Designing a minibinder against a bacterial N-acetyltransferase

How can a small protein cover a surface where aromatic and aliphatic side chains lie among charged ones? It must bury the greasy groups without stranding charges away from water. The target here is [ribosomal protein bS18]-alanine N-acetyltransferase from Bacillota, and the binder has 92 residues. All structures are predicted, and effects on binding are computed from them rather than measured.

Target sequence: MMKIIIRPMEQGDIDDIVKVENNSFSTPWSREAFTKELSNPMALYLCVVYEEHVIGYAGLWKIYDEGHITNVAILSTFRGHGISKLLMKDMIEMSIENNINRLTLEVRESNLVALNLYTKLGFENCGKRPKYYSNPTEDAIIMWKELGNEAS

Starting binder: SNHVRGYAEGDPAKDQQNAFAEFIARKVRKHLRRNGIKVEDSPTAQRILALLAEIKASEGDVSAQARETVALLRQLGMNKLAKFAKKRLLGE

Modelled complex:
């Protein structure tokens, strides 16, 4: 197992976060969007740090008692090592600590690896959003996980 | 497993607005279900859901739709959700 640290995202991480974002998405958020996001009281973000560099991140918006996961991204050269699973487990723990009772995410229908991971973490398929993604056009699977029994 | 992007726009502000609208819609539907009311039997709820759909489809100012949504939520007795809608959709 690689020696990684998972911790809250900070303003000093933004240079690395932009690199992760540009590696991961065809329509990346801007540097300015991340700067603003870290000042947003609804937003809860974690970084994955390896050898002093951020190599991944995940975040959510807390809306009442729901966590709406925004992005989960790992640099392509660091994929395939179980890092997403560790990051998502920490996201779940952080959510419980912040009085979030359920999590939701969207994922490409074709992303069988992510779908399998989220199912193993207790997310359930709750429907589709037709033609939700672009480049290429693709349906999203909507997934939900209840957190209630883990909160006490 | 390398990425999940839940938003088609790539614009966090619009994506947040859409998340708020979807949350409100789910709470309205839950309220009706809990009270044994079908959507087709509630013109107020039908109007709320239509306004939320307009908000999601809009790329411009949604203040008028949001104000009407707040008022209609109050008509349904959903005062806490009306406060949420006022704060998150109107910035008030």
């Amino acid at each position: 197992m690689m020696k990684i640290i998972i911790r809250p995202m900070e303003q000093g991480d933004i240079d690395d976060i932009v690199k992760v974002e540009n590696n991961s998405f065809s329509t990346p958020w801007s540097r300015e969007a991340f700067t603003k996001e870290l000042s947003n009281p609804m937003a809860l973000y974690l970084c994955v740090v390896y050898e002093e560099h951020v190599i991944g991140y995940a975040g959510l918006w807390k809306i009442y008692d729901e966590g709406h996961i925004t992005n989960v991204a790992i640099l392509s050269t660091f994929r395939g090592h179980g890092i997403s699973k560790l990051l998502m487990k920490d996201m779940i723990e952080m959510s419980i600590e912040n009085n979030i009772n359920r999590l939701t995410l969207e994922v490409r229908e074709s992303n069988l690896v992510a779908l399998n991971l989220y199912t193993k973490l207790g997310f359930e398929n709750c429907g589709k959003r037709p033609k939700y993604y672009s480049n290429p056009t693709e349906d999203a699977i909507i997934m939900w996980k209840e957190l209630g029994n883990e909160a006490s | 497993s390398n990425h999940v992007r839940g938003y088609a726009e790539g614009d966090p502000a619009k994506d947040q607005q859409n998340a708020f609208a979807e949350f409100i819609a789910r709470k309205v539907r839950k309220h009706l279900r809990r009270n044994g009311i079908k959507v087709e039997d509630s013109p107020t709820a039908q109007r709320i859901l239509a306004l939320l759909a307009e908000i999601k489809a809009s790329e411009g100012d949604v203040s008028a739709q949001a104000r009407e949504t707040v008022a209609l939520l109050r008509q349904l007795g959903m005062n806490k959700l009306a406060k949420f809608a006022k704060k998150r959709l109107l910035g008030e």

Every substitution is made in the binder and compared with the template, the best design so far.

Trial 1. What does Q16L do in helix 1?

Result: It ranks about the same and is not kept. Glutamine lies against target M42 and W61, while leucine retains only W61. A greasier side chain brings no evident benefit.

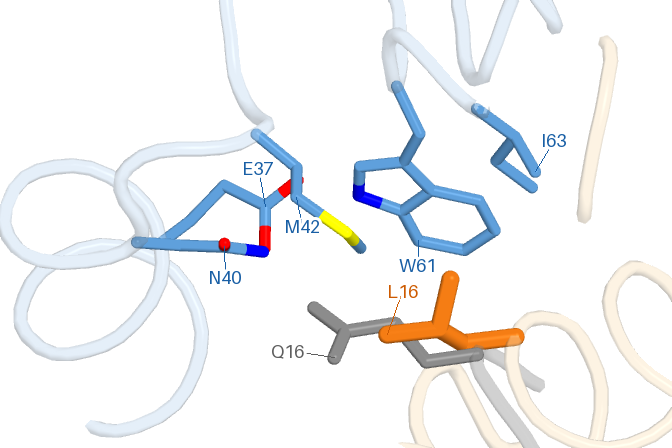
Q16L near target M42 and W61, with the old side chain gray, the new one orange and target residues blue. Each close-up shows one of several predicted models, with close polar atoms joined by dashes; only those that persist from model to model count as bonds in the text.

Trial 2. How does R26H, also in helix 1, fare?

Result: It is predicted to weaken binding, so R26 stays. Both side chains touch target W144, but arginine's salt bridge to target E66 becomes a hydrogen bond. The full charge probably matters here, even though binder K27 picks up salt bridges nearby.

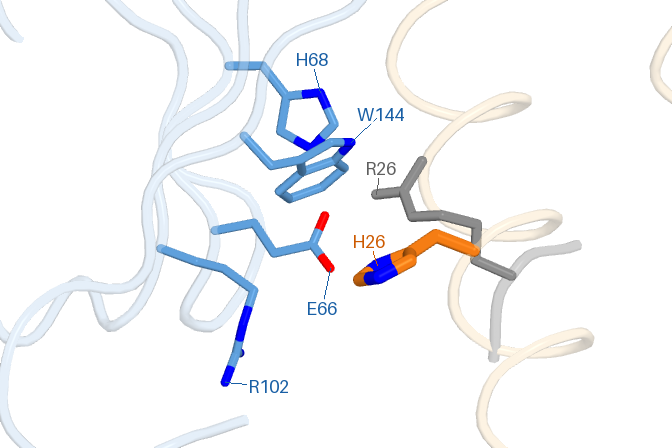
R26H with target E66, H68, R102 and W144.

Trial 3. What follows from S1N at the start of the N-terminal loop?

Result: The rank is essentially unchanged, and serine remains. Either residue only grazes the target.

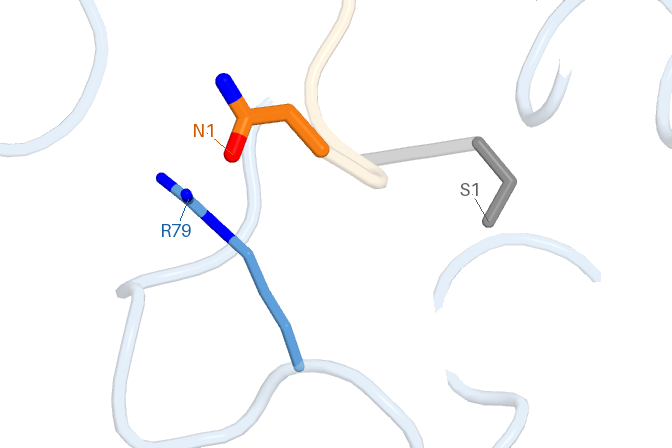
S1N near target R79, with the old binder overlaid on the new pose.

Trial 4. What is the effect of F23V in helix 1?

Result: It ranks far better and becomes the template. Valine keeps phenylalanine's contacts with target I63 and Y64 and gives up target E66. Binder A19 now reaches target H68, and binder K27 and L81 reach target Y64. The smaller side chain may let these neighbors settle closer.

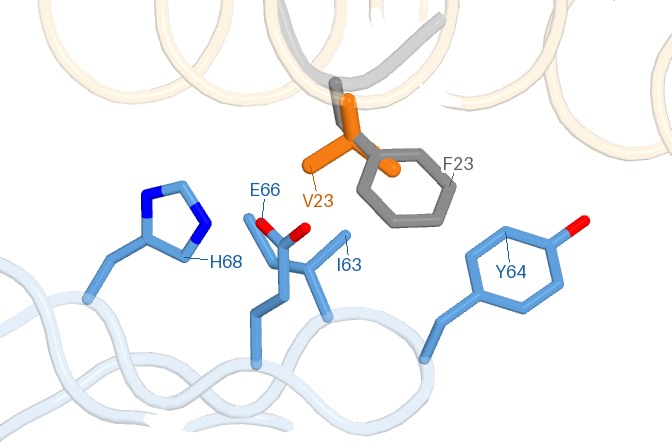
F23V with target I63, Y64, E66 and H68.

Trial 5. How does S1W at the N-terminus compare?

Result: It scores level with the template and is dropped. Tryptophan rests on target R79, which serine only brushes, but binder Y7 loses its contacts with target W61 and T70, perhaps offsetting the gain.

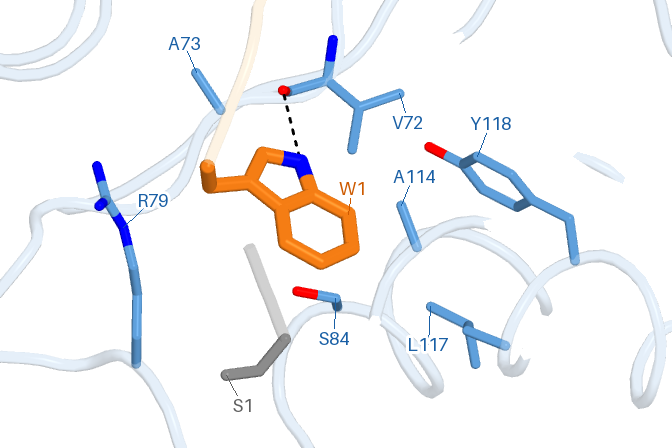
S1W near target R79 and S84, with the old binder overlaid on the new pose.

Trial 6. What about K80R in helix 4?

Result: It is computed to be neutral, so lysine stays. Both residues are positive and merely skim target Y64.

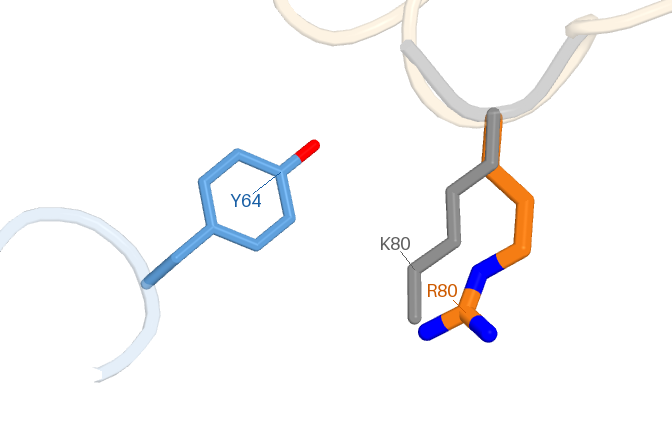
K80R beside target Y64.

Trial 7. What do Q16I and V23N do together in helix 1?

Result: The pair scores far below the template and is discarded. Isoleucine preserves the contacts with target M42 and W61. Asparagine keeps target I63 but trades target Y64 for a hydrogen bond to target E66. A polar amide on this hydrophobic patch is a plausible cause, although neither substitution is tested alone.

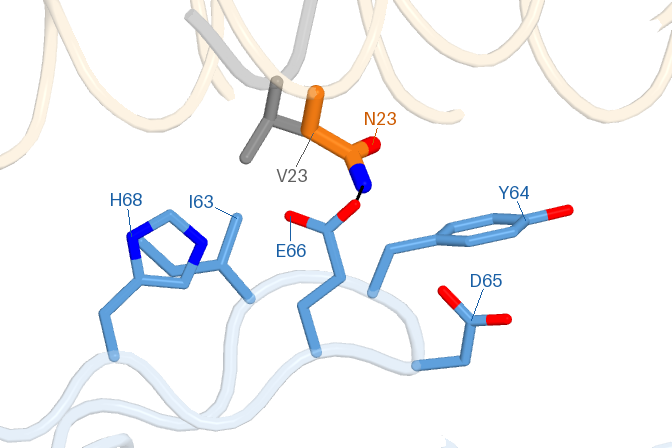
V23N with target I63, Y64 and E66.

Trial 8. How does F84I in helix 4 rank?

Result: It ranks worse, and F84 is retained. The ring spans target I63 and Y64, whereas isoleucine reaches only Y64, and binder V23 loses its own contact with that tyrosine. This position seems to need the longer reach.

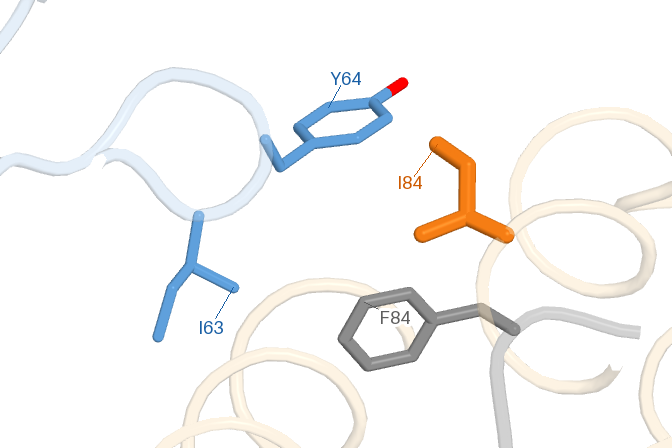
F84I with target I63 and Y64.

Trial 9. What happens with R5V in the N-terminal loop?

Result: Predicted binding hardly changes, and R5 stays. Arginine touches target F25, while valine instead meets target V72, V107 and Y118 and forms a backbone hydrogen bond with V72. The loop apparently has alternative arrangements of similar merit.

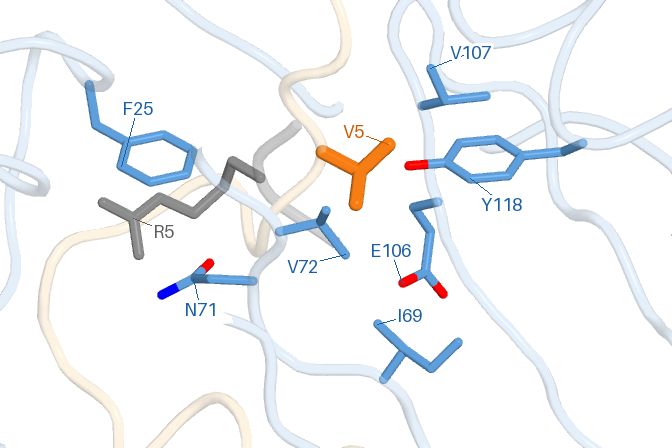
R5V with target F25, V72, V107 and Y118.

Trial 10. What comes of pairing E9R in the loop with P12I in helix 1?

Result: The pair is predicted to strengthen binding, and both enter the template. Isoleucine keeps proline's contact with target W29 and adds target W61. Arginine loses glutamate's hydrogen bond to target T27 and finds no lasting partner. Elsewhere, binder K27 gains a salt bridge to target D65. This trial alone cannot divide the credit.

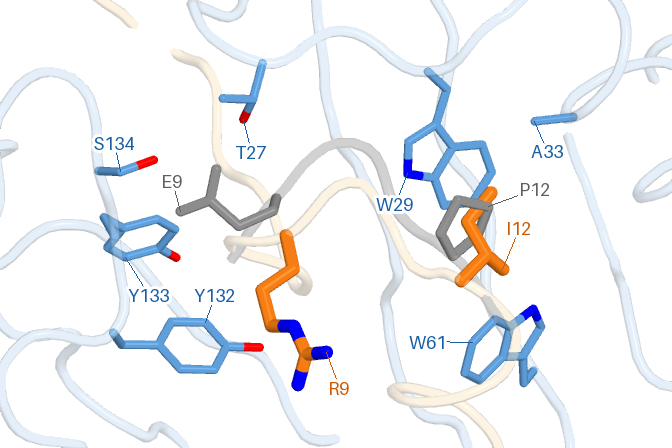
P12I and E9R with target T27, W29 and W61.

Trial 11. What does R9E do, restoring the loop's glutamate while I12 remains?

Result: It is computed to be unfavorable, so R9 stays. Glutamate hydrogen-bonds to target S134 where arginine has no consistent contact, so direct contacts do not explain the preference. Longer-range electrostatics may contribute.

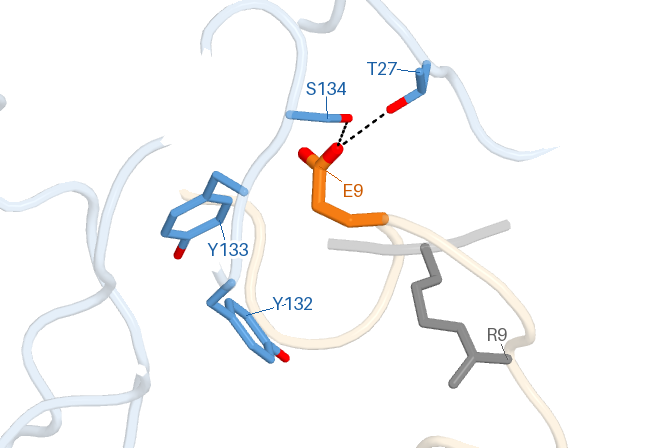
R9E with target T27, Y132, Y133 and S134.

Trial 12. Where does L81F in helix 4 place?

Result: It roughly ties with the template, which keeps leucine. Either side chain leans on target Y64, and the ring finds no additional partner.

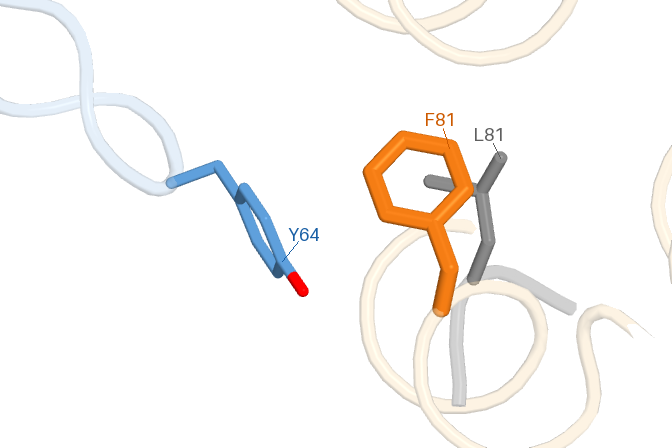
L81F beside target Y64.

Trial 13. How does the interface respond to Q16R in helix 1?

Result: The variant scores below the template and is set aside. Arginine keeps target W61, adds target M42 and forms a salt bridge with target E37. Binder K27, however, loses its bridge to target D65. That loss, or the cost of partly burying a charge, may outweigh the gains.

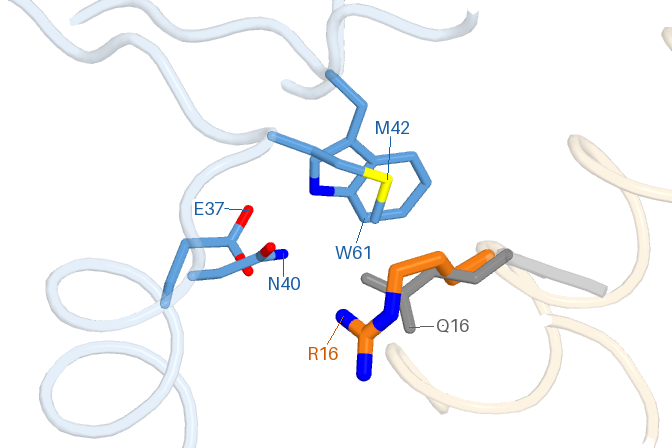
Q16R with target E37, M42 and W61.

Trial 14. What do the loop substitutions R5N and Y7R do together?

Result: They leave the rank about where it is and are not carried forward. Position 5 gives up a salt bridge to target E21 and hydrogen-bonds instead to target V72, E106 and Y118. Position 7 keeps target W61, leaves target W29 and gains a salt bridge to target E106. The exchanges appear to cancel.

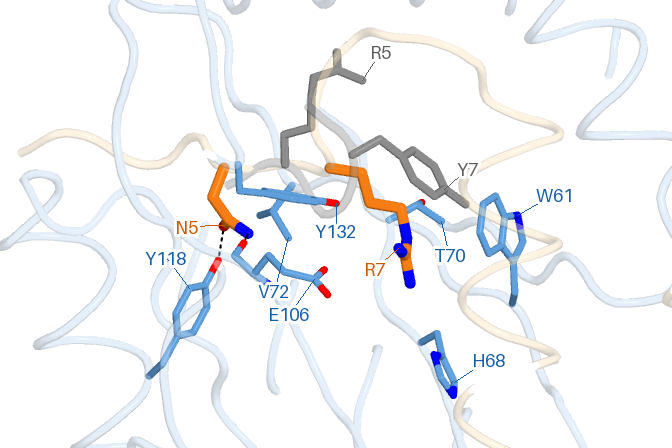
R5N and Y7R with target W61, V72, E106 and Y118.

Trial 15. What does F20I do in helix 1?

Result: It is computed to be favorable and becomes the template. Isoleucine touches target M42 and I63 just as phenylalanine does, while binder Q16 regains target M42 and binder K27 meets target E66. As at position 23, less bulk may let the helix sit more snugly.

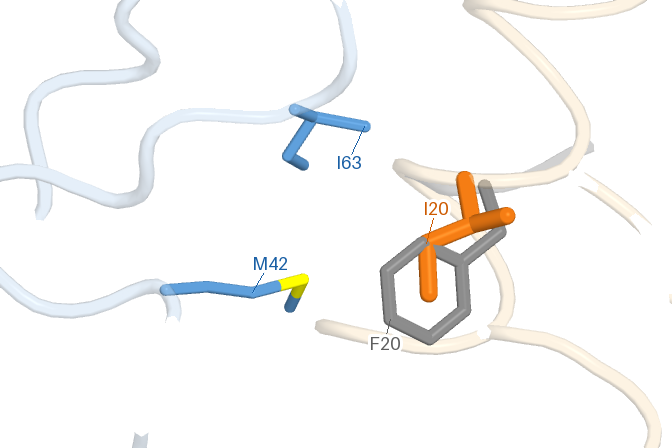
F20I with target M42 and I63.

The best design overall carries E9R, P12I, F20I and F23V, and ranks far better than the start, with a confidently predicted interface.

Its sequence: SNHVRGYARGDIAKDQQNAIAEVIARKVRKHLRRNGIKVEDSPTAQRILALLAEIKASEGDVSAQARETVALLRQLGMNKLAKFAKKRLLGE

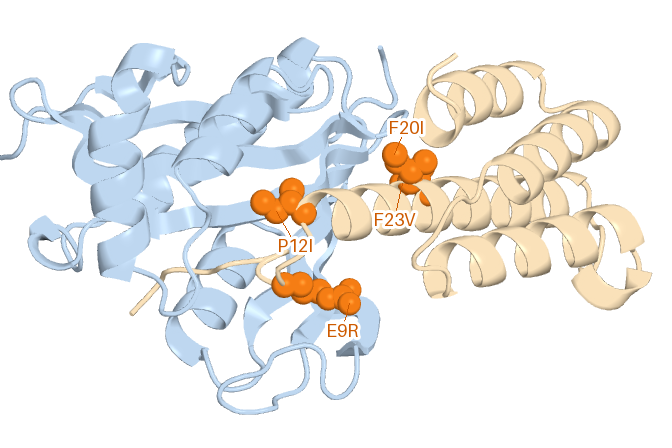
The whole final complex, with the target pale blue, the binder pale orange and side chains that differ from the start as orange spheres.

What does this target want from a binder? The predictions favor compact, branched hydrophobic residues along helix 1: V23 and I20 over the patch around target M42 and I63, and perhaps I12 against target W29 and W61. From helix 4, the larger F84 is preferred for spanning target I63 and Y64. Arginine is favored at position 26, paired with target E66, and over glutamate at position 9. In the loop, binder V4 and G6 make backbone hydrogen bonds to target V72 and T70, while positions 1, 5 and 7 tolerate the alternatives tried.

The predictions argue against phenylalanine at binder positions 20 and 23, arginine at 16, histidine at 26, isoleucine at 84 and probably a polar side chain at 23.